Mutations in a minibinder against a Thermococcus daunorubicin resistance ATP-binding protein

The only phenylalanine in the binding site lies in a helix near the target's C-terminus, beyond a run of largely hydrophobic strands. The target is the daunorubicin resistance ATP-binding protein from Thermococcus, possibly a single domain of it, and the binder has 68 residues. All structures and outcomes described here are model predictions, and none is an experimental result.

Target sequence: MSGGFKRRLNIAISLLYEPKILILDEPSTGLDVTSRRQLWDLIKGFKVDGKTIILATHYMEEVEALADRIAIINEGRVVAVGTADELKALIGEESIIQVEGILKGVERIREVFPRLIEKSGTLRIHVRNSKEVLSKILELLISVGSEIKAIKVEEPTLEDVFLKLTGRTLDEA

Starting binder: RDYPLSREDTRLIAELARNNILVLVPSRGQSPLSPETLRRLAESFPDAAREGNVFIYSRDGPQPLFRR

A model of the two together, with the target as the first chain:
């Protein structure tokens, strides 16, 4: 029996007690993509039934899939509240430059552009004047041996908002 | 390390969550749902807590906060 099936069964069994309030602490941790989506459908069903759901997660896909409202928490304090769109608007006049490729020397980029998110093969850099700095980013990445597949200005994600509000990425140790 | 939410922030969360899916996005490696925070949340839903209508699923597995 898979862990995802057990997880969904444990949560679904709660319906036998007819709860009005469900508090779910990182409910999709350790599940594969398919199992997470099945759990999300179950949770959405609880909302349709009129239940109140408080869910803690650091998986942005889970936030995007489920949240009516979002509270960003840093060190025991609520630092922002809103819908996904309201929170993304907090990026304001900043631009997000996304670079894709075989990226090397990211720490040199961080020295010049300290607010960035690095994931496998991608780099998201928060800047104010993207037209003026795009060539500098390209030159620096190429000078350290990166192979750039694409570079473009992107719309903000909730992970970008989290970085702006807290100064840290979700994956930063 | 657990960082319990203040009573003020806990009341805010309870108000925002009514008939909604409220998602809490914590800092990396932190839980906003410490035992103290869970107790404070239950205090914000006293009728549901008294009636045993609060269900909690935590990282340590399912557990009732109140009787059941």
């Amino acid at each position: 029996m898979s862990g995802g099936f057990k997880r969904r069964l444990n949560i679904a069994i709660s319906l036998l007690y007819e709860p009005k309030i469900l508090i779910l602490d990182e409910p999709s941790t350790g599940l594969d993509v398919t199992s997470r989506r099945q759990l999300w459908d179950l949770i959405k069903g609880f909302k349709v039934d009129g239940k109140t759901i408080i869910l803690a997660t650091h998986y942005m896909e889970e936030v995007e899939a489920l949240a009516d409202r979002i509270a960003i928490i840093n060190e025991g304090r609520v630092v922002a509240v809103g819908t996904a769109d309201e929170l993304k608007a907090l990026i304001g006049e900043e631009s997000i430059i996304q670079v894709e490729g075989i990226l090397k020397g990211v720490e040199r980029i961080r020295e010049v552009f300290p607010r960035l998110i690095e994931k496998s093969g991608t780099l998201r850099i928060h800047v104010r004047n993207s037209k003026e700095v795009l060539s500098k980013i390209l030159e620096l990445l190429i000078s350290v041996g990166s192979e750039i597949k694409a570079i473009k200005v992107e719309e903000p994600t909730l992970e970008d908002v989290f970085l702006k509000l807290t100064g840290r990425t979700l994956d930063e140790a | 390390r657990d960082y319990p939410l203040s009573r003020e922030d806990t009341r805010l969360i309870a108000e925002l969550a009514r008939n909604n899916i409220l998602v809490l996005v914590p800092s990396r490696g932190q839980s906003p749902l410490s035992p103290e925070t869970l107790r404070r949340l239950a205090e914000s839903f006293p009728d549901a807590a008294r009636e045993g209508n609060v269900f909690i699923y935590s990282r340590d597995g399912p557990q009732p906060l109140f009787r059941r």

The binder's first strand, which includes I21 to V25, lies between two target strands and hydrogen-bonds to the backbone of both. Its second strand pairs with target residues 21 to 25. Each round is compared with the reference, the best design up to that point. Mutations always refer to the binder.

Round 1. Per the model, binding after A17Y moves sharply downward relative to the reference. In the binder's first helix, A17 rests against target I54. The tyrosine contacts target T52 instead, and binder I13 also loses I54, which suggests that the ring is too bulky for this spot and displaces the helix.

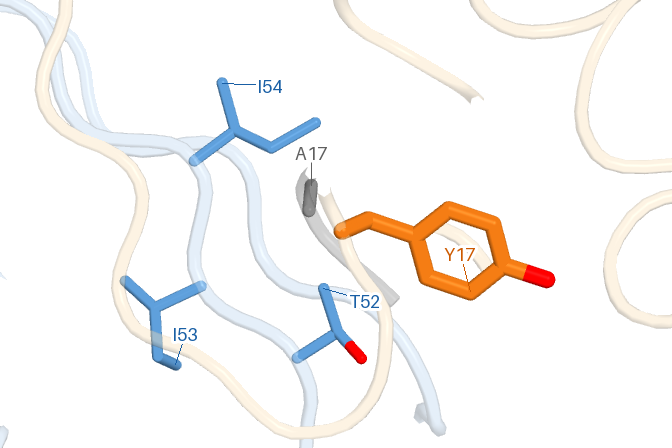
A17Y near target T52, I53 and I54, with the old side chain gray, the new one orange and target residues blue. In every panel, a dashed line is a polar contact in that particular model; the discussion ignores those that don't recur across predictions.

Round 2. Were the binder to take on L22Y, the predicted result would be a loss of binding. This first-strand position keeps its backbone hydrogen bonds and its contacts with target R69 and I70, and the ring adds A71. However, binder I13 and L16 lose target V78 and V81, so the larger side chain may crowd the neighboring helix.

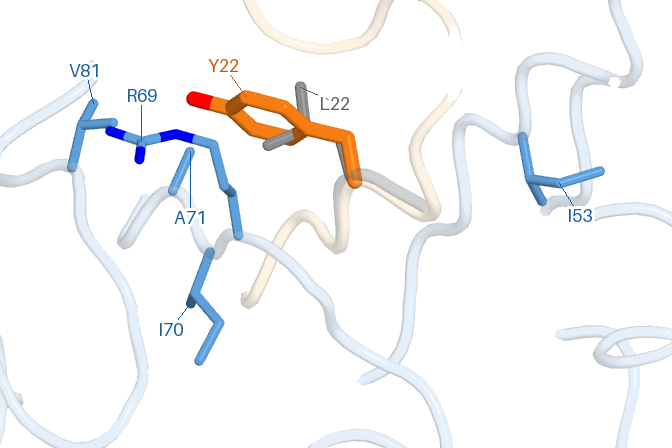
L22Y with target I53, R69, I70, A71 and V81.

Round 3. With P4A/L5W, the binder is expected to grip the target less well. In the N-terminal loop, position 4 only grazes target G76 either way, and W5 meets target I73 and G76 as leucine does. The indole finds no new partner while binder I13, V25 and P32 each lose a hydrophobic contact. The two mutations' effects cannot be separated.

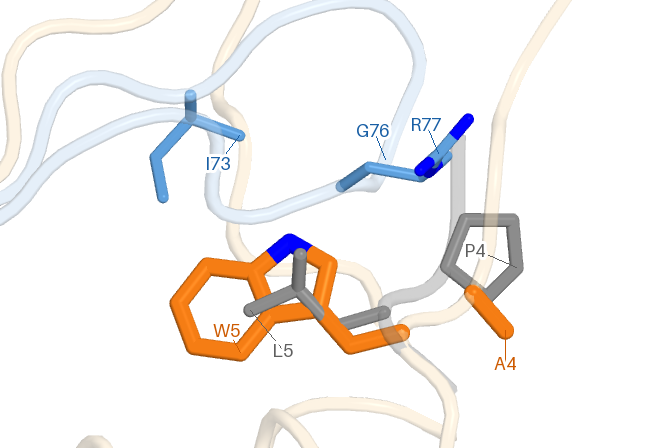
P4A/L5W with target I73, G76 and R77.

Round 4. Modelled binding after S27R moves upward. S27, in the loop following the first strand, makes little contact with the target. Arginine lies against target F162 and R168, hydrogen-bonds to the backbone of T169 and E172, and forms a salt bridge with E172. Its reach into the target's C-terminal tail plausibly outweighs both the like charge of R168 and the loss of binder R28's salt bridge to target D171. This design becomes the reference.

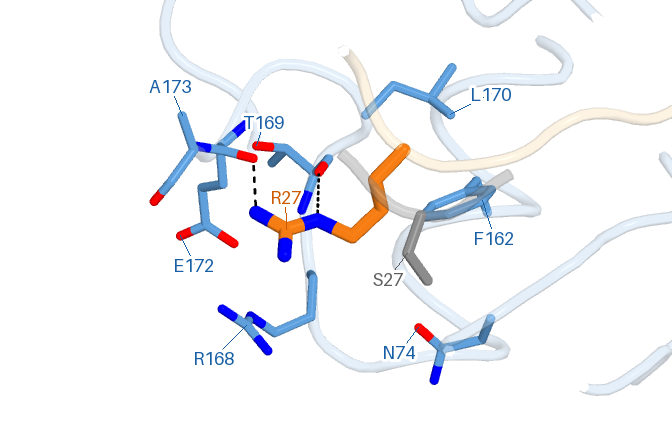
S27R with target F162, R168, T169, L170 and E172.

Round 5. Adopting L22I/R27D would, by the model's estimate, weaken binding. I22 trades target I70 for I54. D27 forms a salt bridge with target R168 and hydrogen-bonds to the backbone of I73 and E75, but gives up F162 and E172. Pairing with the charge of R168 is not enough to carry this combination, although either mutation could cause the decline.

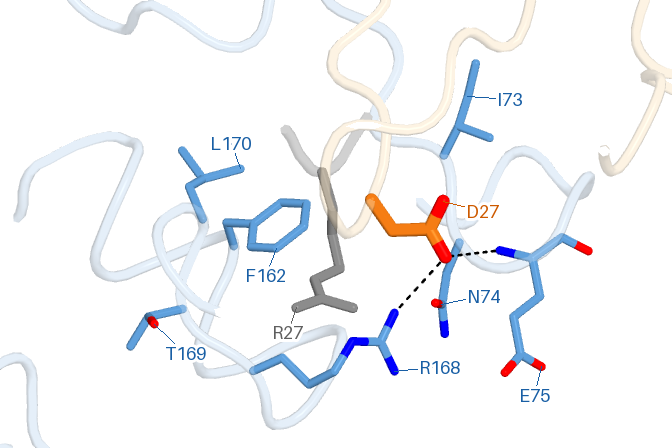
R27D with target I73, N74, E75, F162 and R168.

Round 6. With L22D/P32W, the binder is predicted to hold the target far less well. No reliable pose emerges, so the new contacts are unknown. Burying a carboxylate where L22 meets target R69 and I70 could be costly despite the nearby arginine, as could forcing tryptophan into the loop where P32 touches target I73.

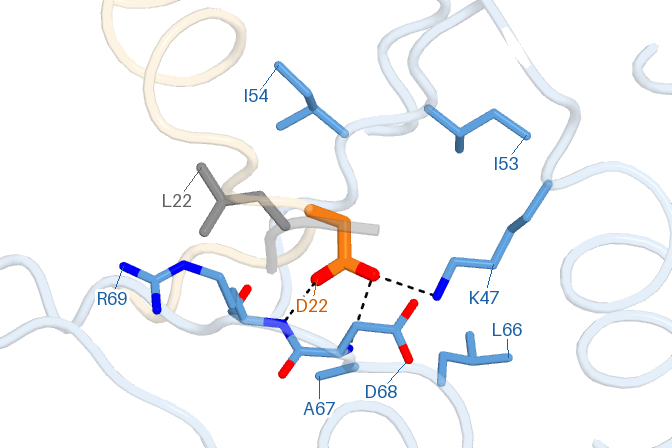
L22D with target I53, I54, D68 and R69.

Round 7. Computed binding after L33V/R59Q moves neither up nor down. Both positions are in loops. The shorter V33 keeps target I23 and D25 but loses A56, while Q59 touches target T29 as arginine does. Neither the full length of leucine nor the positive charge appears essential, and the reference stands.

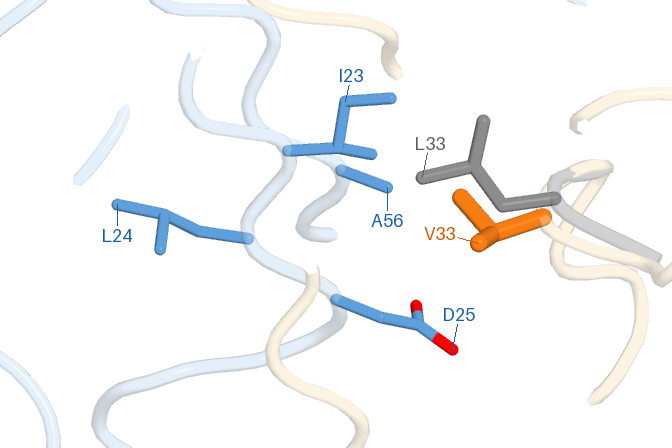
L33V with target I23, D25 and A56.

Round 8. Were the binder to take on P26L, the expected result would be no real change in binding. At the end of the first strand, proline only skims the target. Leucine contacts target A56 and T57 and, having an amide hydrogen, can bond to the T57 backbone. Losses at binder V25 and L33 may offset these gains, and the mutation is not kept.

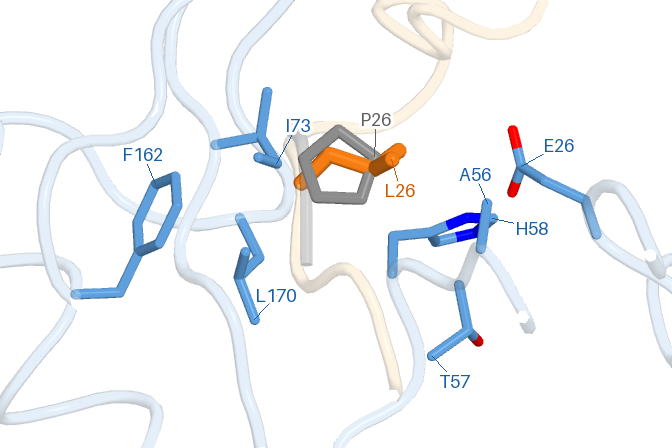
P26L with target A56, T57, H58 and I73.

Round 9. With L24Y/S31A, the binder's predicted grip is much weaker. L24, in the first strand, sits on target I54 and A56, whereas tyrosine leaves I54 for I73, and binder L22 and V25 lose hydrophobic contacts. In the following loop, A31 lacks the hydroxyl that bonds to target D25. Crowding in the core and loss of this polar link are both plausible causes.

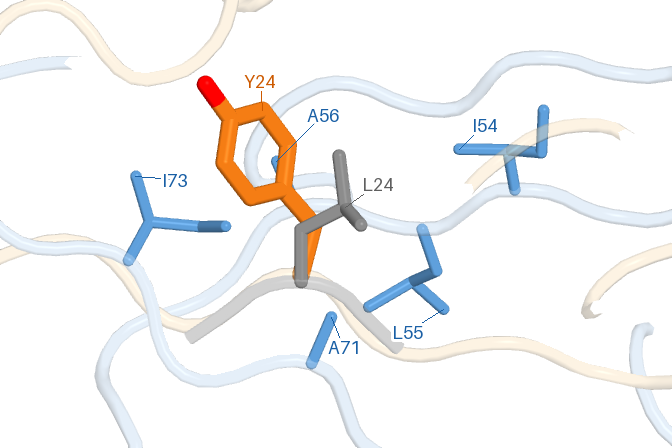
L24Y with target I54, A56, A71 and I73.

Round 10. Per the model, binding after V25A stays about level. Alanine gives up valine's contacts with target V63, I72 and L170 but retains the backbone hydrogen bonds to A71 and I73. Strand pairing therefore seems to matter more here than side-chain burial. The reference keeps valine.

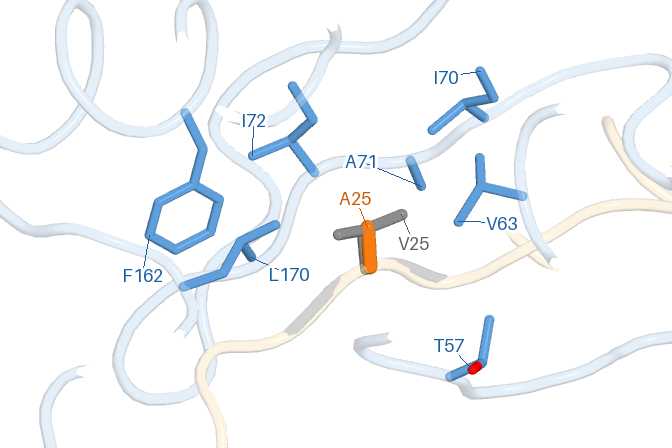
V25A with target V63, A71, I72 and L170.

Round 11. Introducing R18E/P26K would leave predicted binding essentially unchanged. Loop position 18 hardly reaches target T52 with either charge. K26 gains a salt bridge to target E26 and a backbone bond to T57, while binder R27 loses its salt bridge to target E172. As in round 8, new contacts at position 26 bring no net benefit, and the pair is set aside.

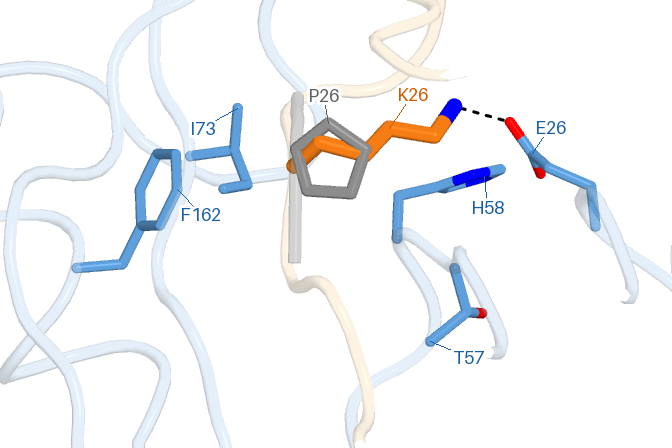
P26K with target E26, T57 and H58.

Round 12. With P4Y/P32M, the modelled binder grips the target worse. Y4 remains marginal beside target G76. M32 leaves target I73 for the acidic D25 and E26, poor partners for a nonpolar side chain, and binder R27 loses target T169 and E172. Proline may help to shape this loop, but its role is not isolated.

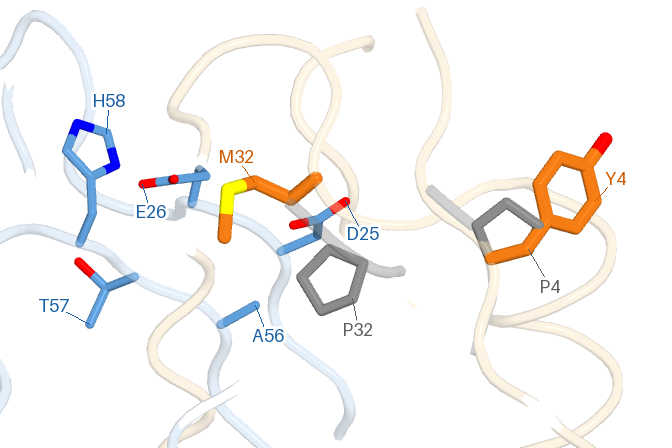
P32M, from P4Y/P32M, with target D25, E26 and A56, the old binder being laid onto the new pose.

Round 13. Predicted binding after A17V/L24R falls steeply, and the model settles on no dependable arrangement of the complex. Both original residues contact target I54. Arginine would bring a charge into this hydrophobic patch, and valine would add branching where alanine fits. Either explanation agrees with rounds 1 and 9.

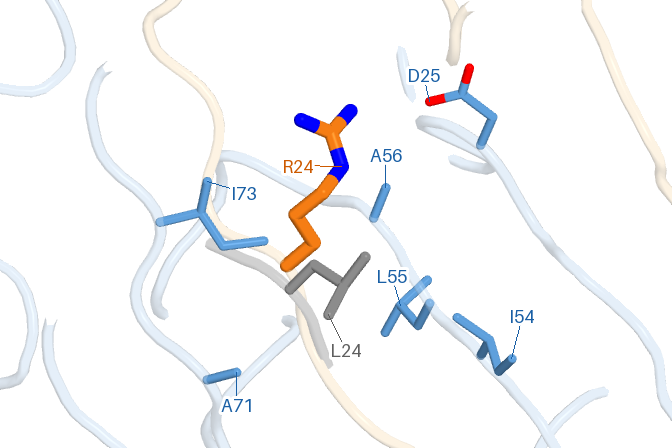
L24R with target I54, L55, A56 and I73.

Round 14. Were the binder to carry L22S/F55M, the computed result would be weaker binding. S22 preserves the backbone bonds but no longer contacts target R69 or I70. In the second strand, M55 keeps phenylalanine's contacts with target S14, Y17 and P19 and adds target L22. The lost packing at binder position 22 is the more visible defect, though methionine may contribute.

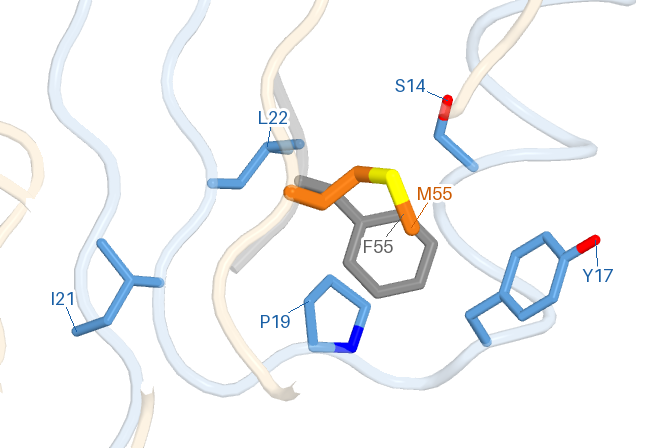
F55M with target S14, Y17, P19 and L22.

Round 15. With R59E, the binder is expected to hold the target about as well as before. Arginine touches target T29, whereas glutamate has no stable partner. Together with round 7, this suggests that the loop position contributes little, whatever its charge. The reference is unchanged.

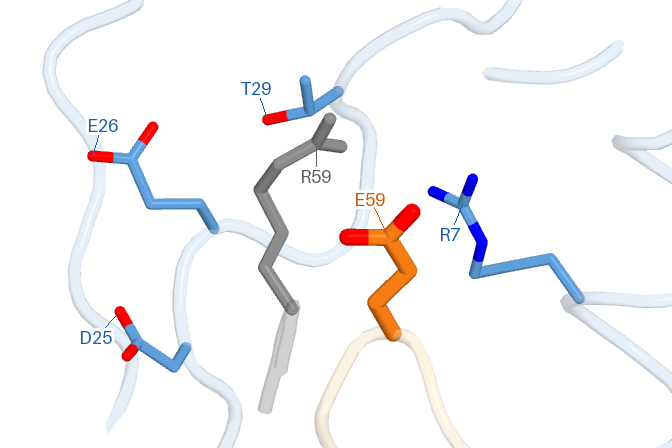
R59E with target R7, D25, E26 and T29.

Round 16. Per the model, binding after S31R/N53S moves upward. R31 replaces serine's hydrogen bond to target D25 with a salt bridge. S53, just before the second strand, keeps its backbone bonds to target K20 and I21 and adds contact with P19. The charge pair is a reasonable explanation, but neither mutation is tested alone. Both are carried forward.

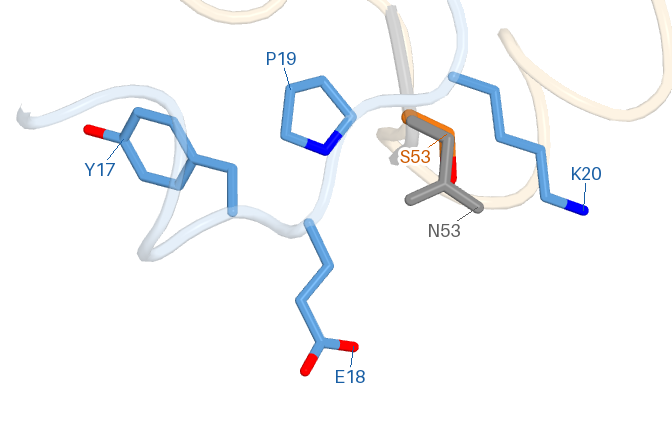
N53S with target E18, P19 and K20.

The best design overall combines S27R/S31R/N53S. It has a confidently modelled interface and is predicted to bind better than the starting binder.

Final binder: RDYPLSREDTRLIAELARNNILVLVPRRGQRPLSPETLRRLAESFPDAAREGSVFIYSRDGPQPLFRR

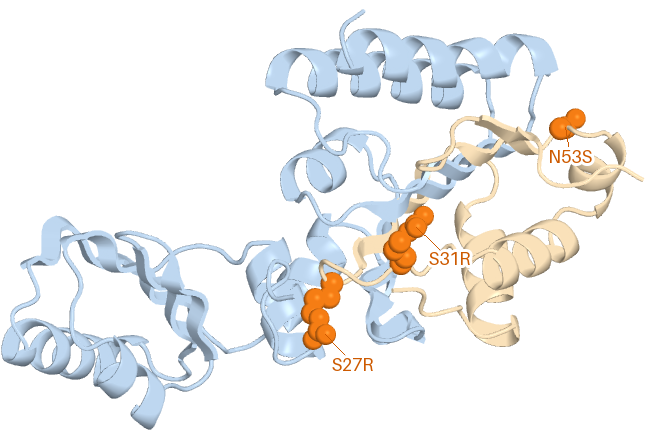
The final complex, with the target pale blue, the binder pale orange and the side chains that differ from the start as orange spheres.

For this target, the predictions favor a binder that pairs with its strands through residues 21 to 25 and 53 to 57. The core is best served by leucine at binder positions 22 and 24, against target R69/I70 and I54/A56 respectively, and by a small residue at 17 beside target I54. Every design altering one of these positions scores lower, although only A17Y and L22Y are tested singly. Aromatic bulk and buried charge are best avoided there, and replacing P32 is unfavorable in both combinations tried.

Around the core, the predictions favor arginine at binder position 27, reaching target F162 and the tail. Its salt bridge to target E172 is absent from the final model, so reach and packing may count for more than that charge pair. Arginine at 31, facing target D25, is favored in combination with serine at 53. Binder positions 18, 25, 26, 33 and 59 tolerate the substitutions tried, with no predicted gain.